# Minibinder variants against an Actinomycetes response regulatory domain

The target is a response regulatory domain-containing protein from Actinomycetes.

Target sequence: MIVDDNEGFLAVARDRLTRDGMDVVGTASSQEEALQLAEELHPDVVLVDISLGTESGFEVTRRLVHHFPDLRARVVLISTRDQDDFADLIAASPAAGFLPKNLLSARAVRDLVAPGNGC

Starting binder sequence: SSPAEIAAALAKAKLLSKIARIALEALQRGKSAEAVIRVLEKLLKKVENVNHARSIRKIKRRLRKGNLETAHEILKELYGLLRAEEIFIAEQ

Backbone model:
């Protein structure tokens, strides 16, 4: 599942990840939609944009893991911004890690969430 | 955790998120960097999380350099984390 308020990015990311063999089960553009779709779709991995309009991607991540504990270490934070600006917030987050949007690929996502046995 | 410990944790979480919200709103309304920094110094004095303290110092540094967009983004995300922590304590 991908959480981002930029519809243009959602379309590009869905197409790229699908071509890379990752099933994108849904997309959400808000915190409440992300929580609703996580309950309905039971995603194995969630990509969350840090900059979610007026909402916080760090808040969404905490809420997803709180309500769906199986998502612990299965949320990947994504952004166009420098990771160094958010390094301390990423360290405080239950996310598996951070991925620059320009490096987004199915392999990069699997490498962050997989505990070593297959991606 | 005892009910008294939860109540104390909730009161502190509410205070931290309130101070962070005041700082965020001041920045969004175009208040001076120094006005926002003074509010963030109150927040920094009260936080116990090392990662939050480091984030606050980074926000202050960005404001002093005139990097308002970056400061705003980090502060918005810090407020979101503090708000989430408040909500989760309240649900216990």
């Amino acid at each position: 599942m991908i959480v981002d308020d930029n519809e243009g990015f959602l379309a590009v990311a869905r197409d790229r990840l699908t071509r890379d063999g990752m099933d994108v089960v849904g997309t959400a553009s808000s915190q409440e939609e992300a929580l609703q779709l996580a309950e309905e779709l039971h995603p194995d991995v969630v990509l969350v944009d840090i900059s979610l309009g007026t909402e916080s991607g760090f808040e969404v991540t905490r809420r997803l893991v709180h309500h769906f504990p199986d998502l612990r270490a299965r949320v990947v934070l994504i952004s166009t911004r420098d990771q160094d600006d958010f390094a301390d917030l990423i360290a405080a987050s239950p996310a598996a890690g951070f991925l620059p949007k320009n490096l987004l690929s199915a392999r990069a996502v699997r490498d962050l969430v997989a505990p070593g046995n297959g991606c | 955790s005892s009910p008294a410990e939860i109540a104390a944790a909730l009161a502190k979480a509410k205070l931290l998120s309130k101070i962070a919200r005041i700082a965020l709103e001041a920045l969004q309304r175009g208040k001076s960097a120094e006005a926002v920094i003074r509010v963030l110094e109150k927040l920094l004095k009260k936080v116990e999380n090392v990662n939050h303290a480091r984030s606050i110092r980074k926000i202050k540094r960005r404001l002093r350099k005139g990097n308002l967009e970056t400061a705003h983004e980090i502060l918005k995300e810090l407020y979101g984390l503090l708000r989430a922590e408040e909500i989760f304590i309240a649900e216990q």

All structures and binding effects here are computed, and would need experiments to confirm them.

## The middle of helix 4 and the helix 3 salt bridge

The first variant carries L81Y, in binder helix 4, where Leu81 rests against target Phe58, Arg62 and Leu89. Predicted binding is about the same, so the starting design remains the template, the best design so far on which each swap is made. Tyr81 keeps Phe58, reaches target Ala92 and Ser93, and hydrogen-bonds to the Ala92 backbone. These gains may be offset by the loss of its contacts with Arg62 and Leu89.

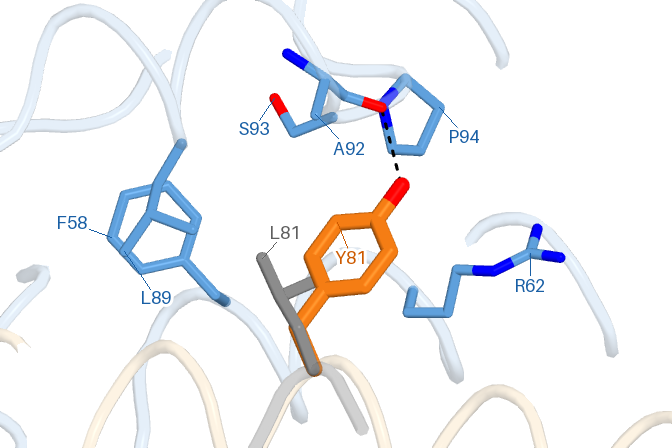
L81Y near target Phe58, Arg62, Leu89, Ala92 and Ser93, with the old side chain in gray, the new one in orange and target residues in blue. Only one of the repeated predictions is pictured each time, with dashes for its possible hydrogen bonds; a bond that most other predictions lack is treated as absent in the text.

E77F replaces a helix 4 glutamate that touches target Ile50, Ser56, Phe58 and Phe86 and hydrogen-bonds to Ser56 and the backbone of Gly57 and Phe58. Computed binding goes down. The variant has no reliable bound structure, but a large ring unable to form those bonds may fit the site poorly.

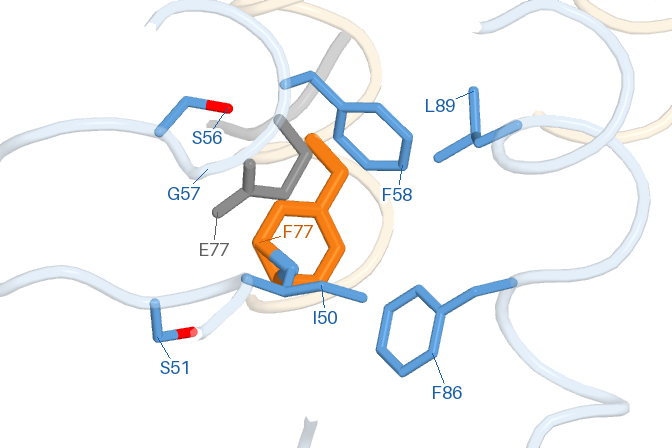
E77F among target Ile50, Ser56, Gly57, Phe58 and Phe86.

In helix 3, R62K changes the binder's own Arg62, which forms a salt bridge with target Asp85. The swap is predicted to strengthen binding and enters the template. Lys62 makes the same salt bridge, so the contacts do not explain the gain.

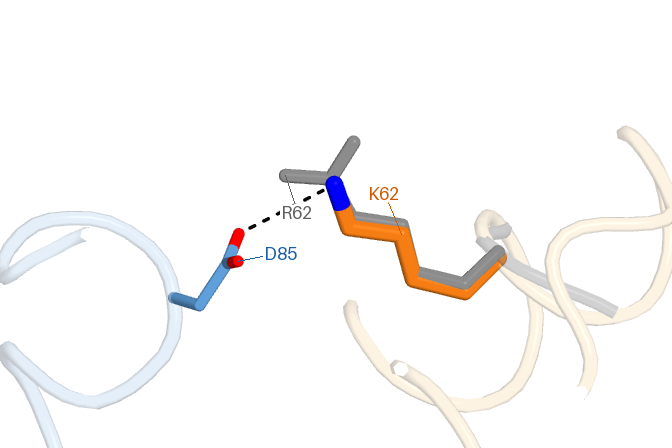
R62K beside target Asp85.

## Helix 4 along the target loop and hydrophobic patch

G80L adds a side chain where binder Gly80 only grazes target Ser56 and Glu59. Predicted binding is weaker. Leu80 lies against Ser56, while binder Glu77 loses its packing on that residue and its hydrogen bonds to the target Gly57 and Phe58 backbone. The added bulk probably disturbs the fit along this loop.

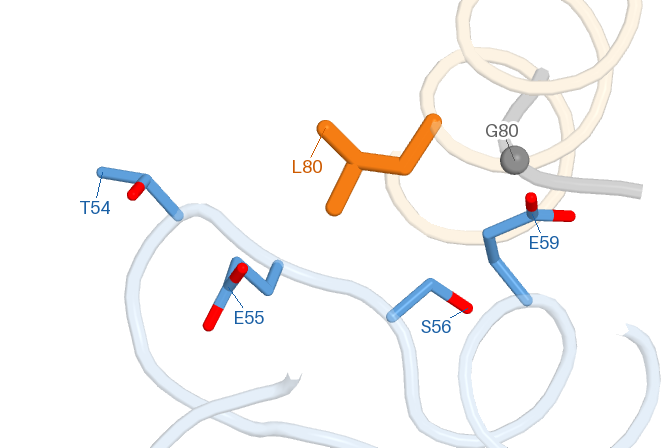
G80L near target Ser56 and Glu59.

E77F is next made on the template containing Lys62, again removing the glutamate's bonds to target Ser56, Gly57 and Phe58. Computed binding goes down sharply. The binder cannot be placed with confidence, which is consistent with a site that has little room for a ring.

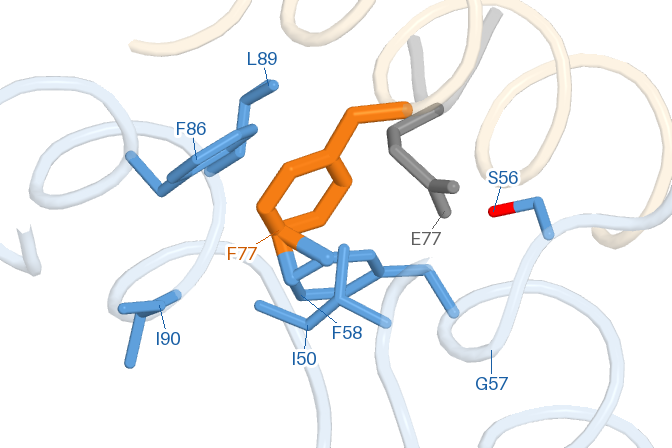
E77F with target Ile50, Ser56, Phe58, Phe86 and Leu89.

K76G removes the side chain of binder Lys76, a residue hydrogen-bonded to the backbone of target Gly53. This is predicted to impair binding severely. No dependable structure emerges; the loss of an anchor on the loop and glycine's tendency to loosen helices could both contribute.

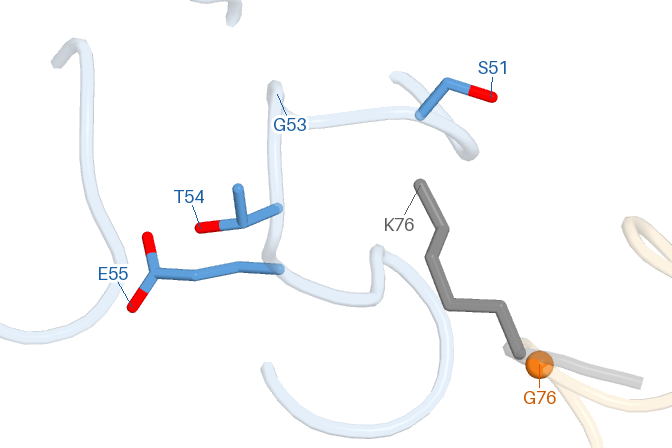
K76G beside target Ser51, Gly53, Thr54 and Glu55.

Binder Leu78 sits against target Leu89, and L78E exchanges it for an acidic residue. The swap is computed to be highly unfavorable. The new contacts are uncertain, but a carboxylate is likely a poor partner for leucine, especially near an already acidic target helix.

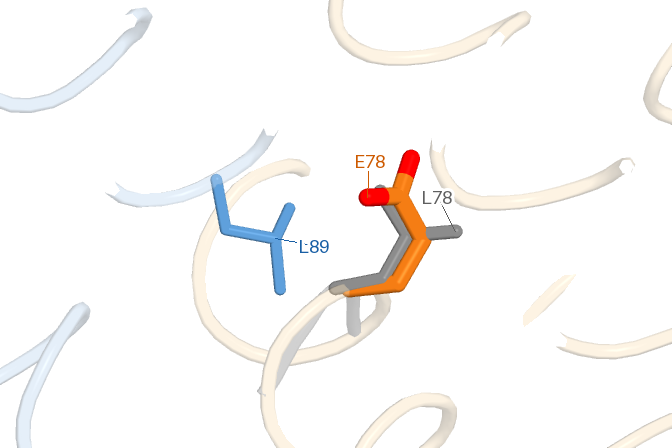
L78E laid onto the template's pose, next to target Leu89.

L81M alters the binder leucine that, in this template, touches target Phe58 and Arg62. Computed binding goes up, and Met81 is carried forward with Lys62. Methionine keeps Phe58 and extends to target Ala92 and Ser93, although binder Phe88 loses contact with target Arg62 and Arg63. Tyrosine reaches the same residues without a gain, so the benefit may lie in how a slim, flexible chain fits there.

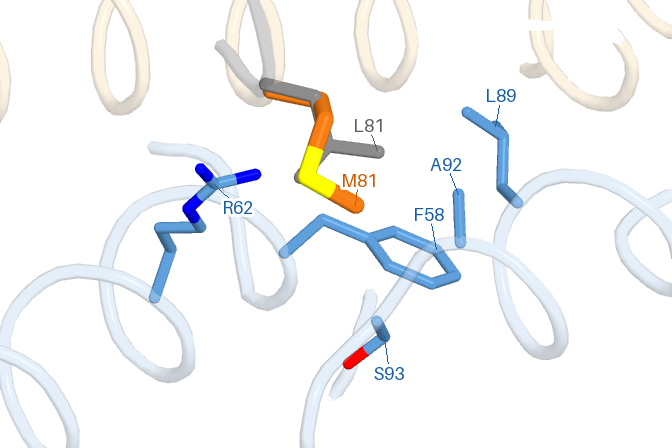
L81M among target Phe58, Arg62, Leu89, Ala92 and Ser93.

## Around target His66, Asp85 and Phe86

Near the binder's C-terminus, E91H replaces a glutamate that hydrogen-bonds to target His66. Predicted binding is much weaker. The modelled arrangement is too uncertain to interpret, though a negative charge may matter beside target His66 and Arg63.

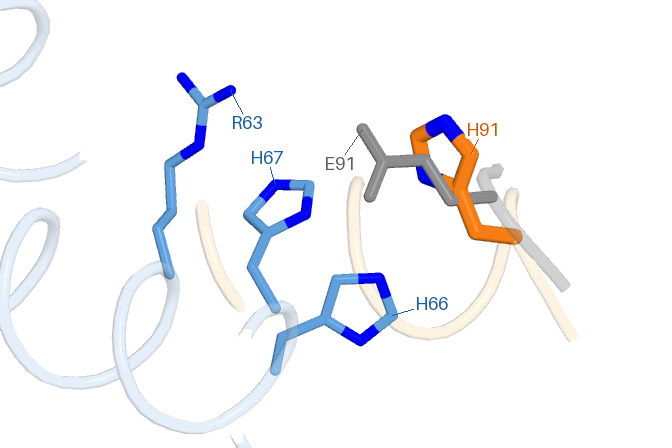
E91H near target Arg63, His66 and His67.

K58G removes a helix 3 lysine that hydrogen-bonds to the backbone of target Asp84, leans on Asp85 and forms a salt bridge with Asp88. The swap is predicted to weaken binding. Gly58 makes no lasting contact with the target. New contacts along helix 4, including binder Ile74 with target Phe86, apparently cannot replace a positive charge on this acidic stretch.

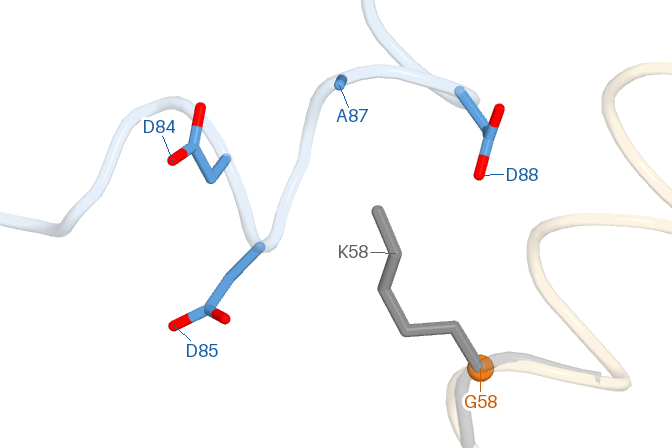
K58G opposite target Asp84, Asp85 and Asp88.

T70K puts a long, basic side chain in place of binder Thr70, which touches target Asp85. Computed binding goes down steeply, and no trustworthy bound structure is found. Lysine might be expected to suit a nearby aspartate, so the result suggests that size or geometry matters more than charge here.

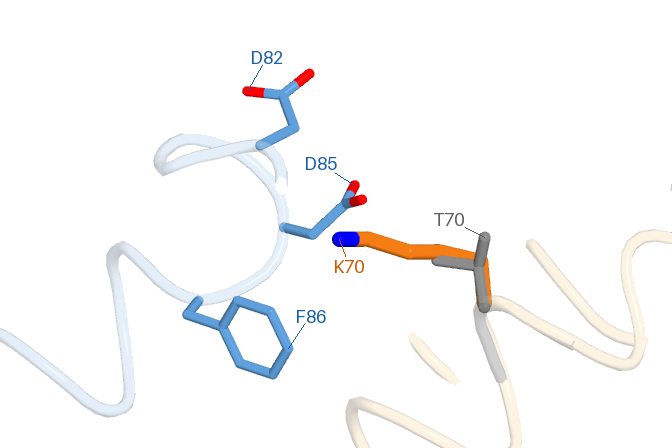
T70K overlaid on the template's pose, with target Asp82, Asp85 and Phe86.

E77V replaces the binder glutamate that contacts target Ile50, Phe58 and Phe86 and bonds to Ser56 and the Gly57 backbone. The change is computed to be unfavorable. Val77 meets target Phe58, Phe86 and Leu89, but the glutamate's hydrogen bonds are gone, as is the bond from binder Lys76 to target Gly53. A branched side chain may still crowd the site while offering the loop no polar partner.

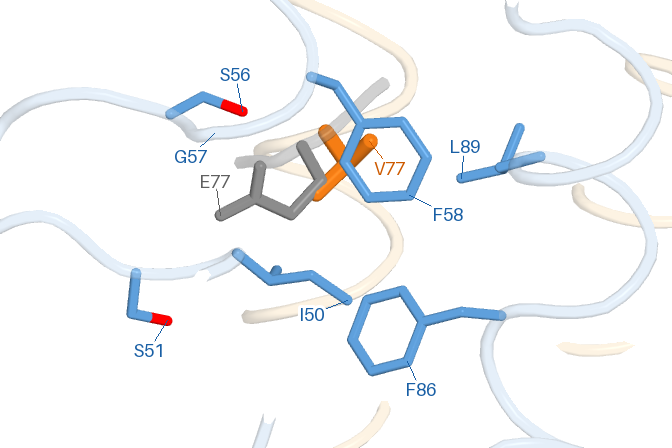
E77V among target Ser56, Gly57, Phe58, Phe86 and Leu89.

With E91Q, the binder glutamate bonded to target His66 becomes a neutral amide of similar size. This is predicted to weaken binding greatly, and the new contacts cannot be assigned reliably. Since glutamine and histidine can both form hydrogen bonds, the missing negative charge is the likeliest explanation for the two results.

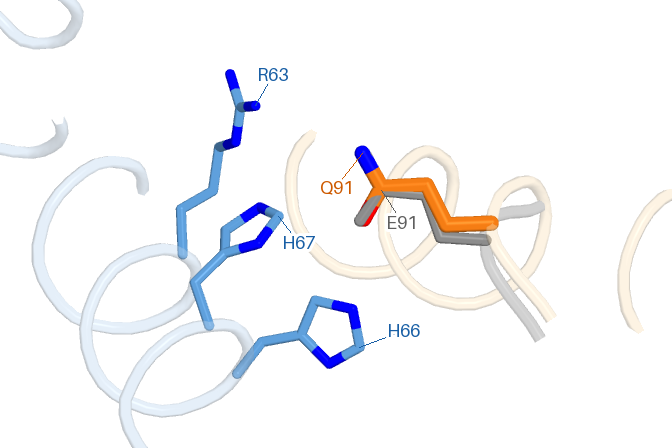
E91Q placed on the template's pose, near target Arg63, His66 and His67.

I74L moves the branch point of binder Ile74, which lies against target Asp85. Predicted binding is far weaker. Leu74 touches both Asp85 and target Phe86, while binder Glu77 loses its contact with Phe86. Side-chain shape may matter here, but these modest shifts do not explain so large an effect.

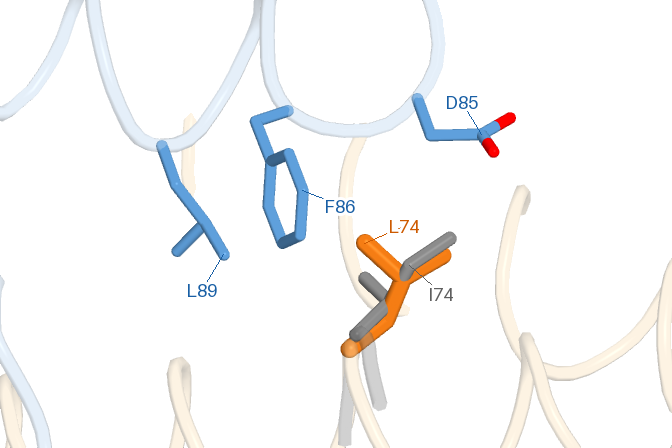
I74L beside target Asp85, Phe86 and Leu89.

E77G deletes the binder side chain that sits among target Ile50, Phe58 and Phe86 and hydrogen-bonds to Ser56 and Gly57. The swap is predicted to improve binding greatly and joins the template. Gly77 itself only brushes the target, but binder Glu73 and Ile74 now reach target Phe86, and binder Met81 reaches target Arg62.

The likely reading is that position 77 is cramped. Glutamate may partly repay the cost of its bulk and buried charge through hydrogen bonds, which phenylalanine and valine cannot do. Glycine would avoid that cost and let its neighbors settle onto the target.

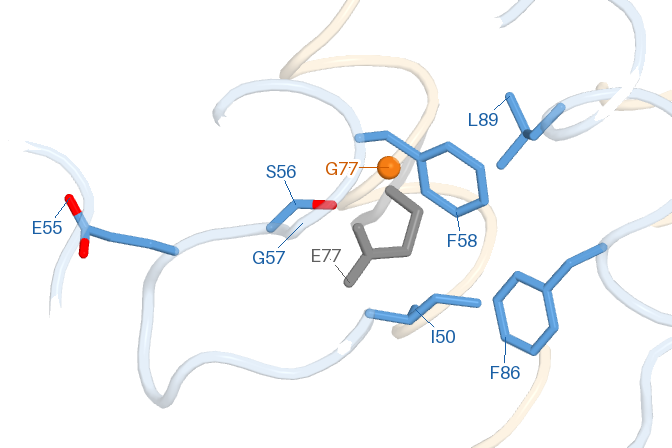
E77G with target Ile50, Ser56, Gly57, Phe58, Phe86 and Leu89.

I74Y introduces an aromatic ring where binder Ile74 now contacts target Asp85 and Phe86. Computed binding goes down by a wide margin. Tyr74 keeps both partners and adds target Leu89, but in helix 3, Asn51 and Lys58 lose their packing against target Asp88 and Asp85, respectively. The ring may push that helix out of position.

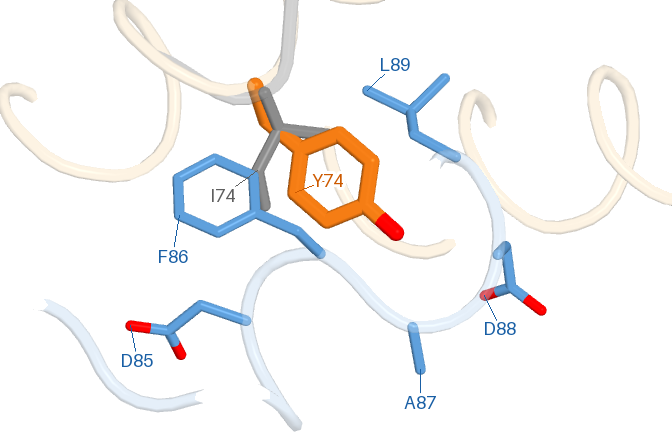
I74Y near target Asp85, Phe86, Asp88 and Leu89.

I74M gives the same binder position, facing target Asp85 and Phe86, an unbranched side chain. Predicted binding is essentially unchanged, and the template keeps Ile74. Met74 retains both contacts, and binder Glu73 gains one with target Ser51. Methionine can perhaps adapt to the space isoleucine fills, whereas leucine and tyrosine cannot.

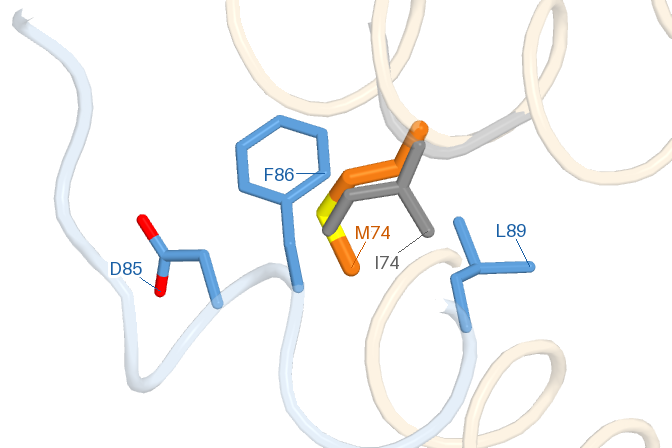
I74M next to target Asp85, Phe86 and Leu89.

## The whole interface

The best design overall is R62K+E77G+L81M. Its predicted binding is far stronger than that of the starting design, and its interface is modelled with confidence.

Final binder sequence: SSPAEIAAALAKAKLLSKIARIALEALQRGKSAEAVIRVLEKLLKKVENVNHARSIRKIKRKLRKGNLETAHEILKGLYGMLRAEEIFIAEQ

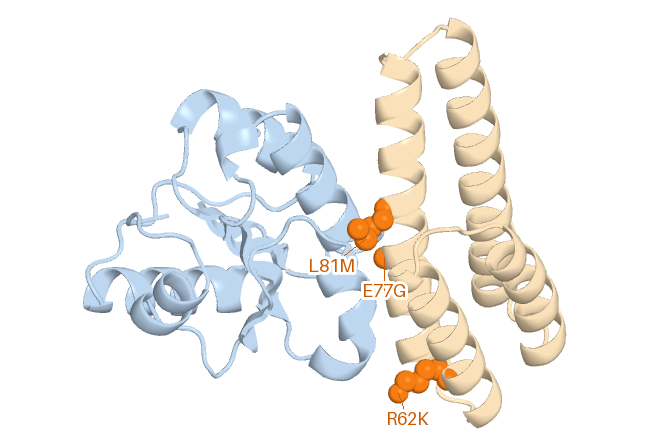
The final complex, with the target in pale blue, the binder in pale orange and the side chains that differ from the start as orange spheres.

On binder helix 3, the predictions favor lysines at positions 58 and 62, facing target Asp85 and Asp88. Along helix 4, they favor hydrophobic side chains of particular shapes: isoleucine or methionine at 74 against target Asp85 and Phe86, leucine at 78 against Leu89, and methionine at 81 across Phe58, Arg62, Ala92 and Ser93. Among these, position 77 does best as glycine, which appears to make room for its neighbors. At the edges, the predictions favor keeping binder Lys76 on the target Gly53 backbone and an acidic Glu91 beside target His66.

The changes to avoid, by the same predictions, are phenylalanine or valine at binder position 77, leucine in place of Gly80, leucine or tyrosine at 74, lysine in place of the compact Thr70, and an acid at 78. Glycine at 58 or 76 and a neutral replacement for Glu91 are also computed to be unfavorable. Across the series, extra contacts at a swapped position do not by themselves raise predicted binding, so each swap is best judged together with its effect on the rest of the interface.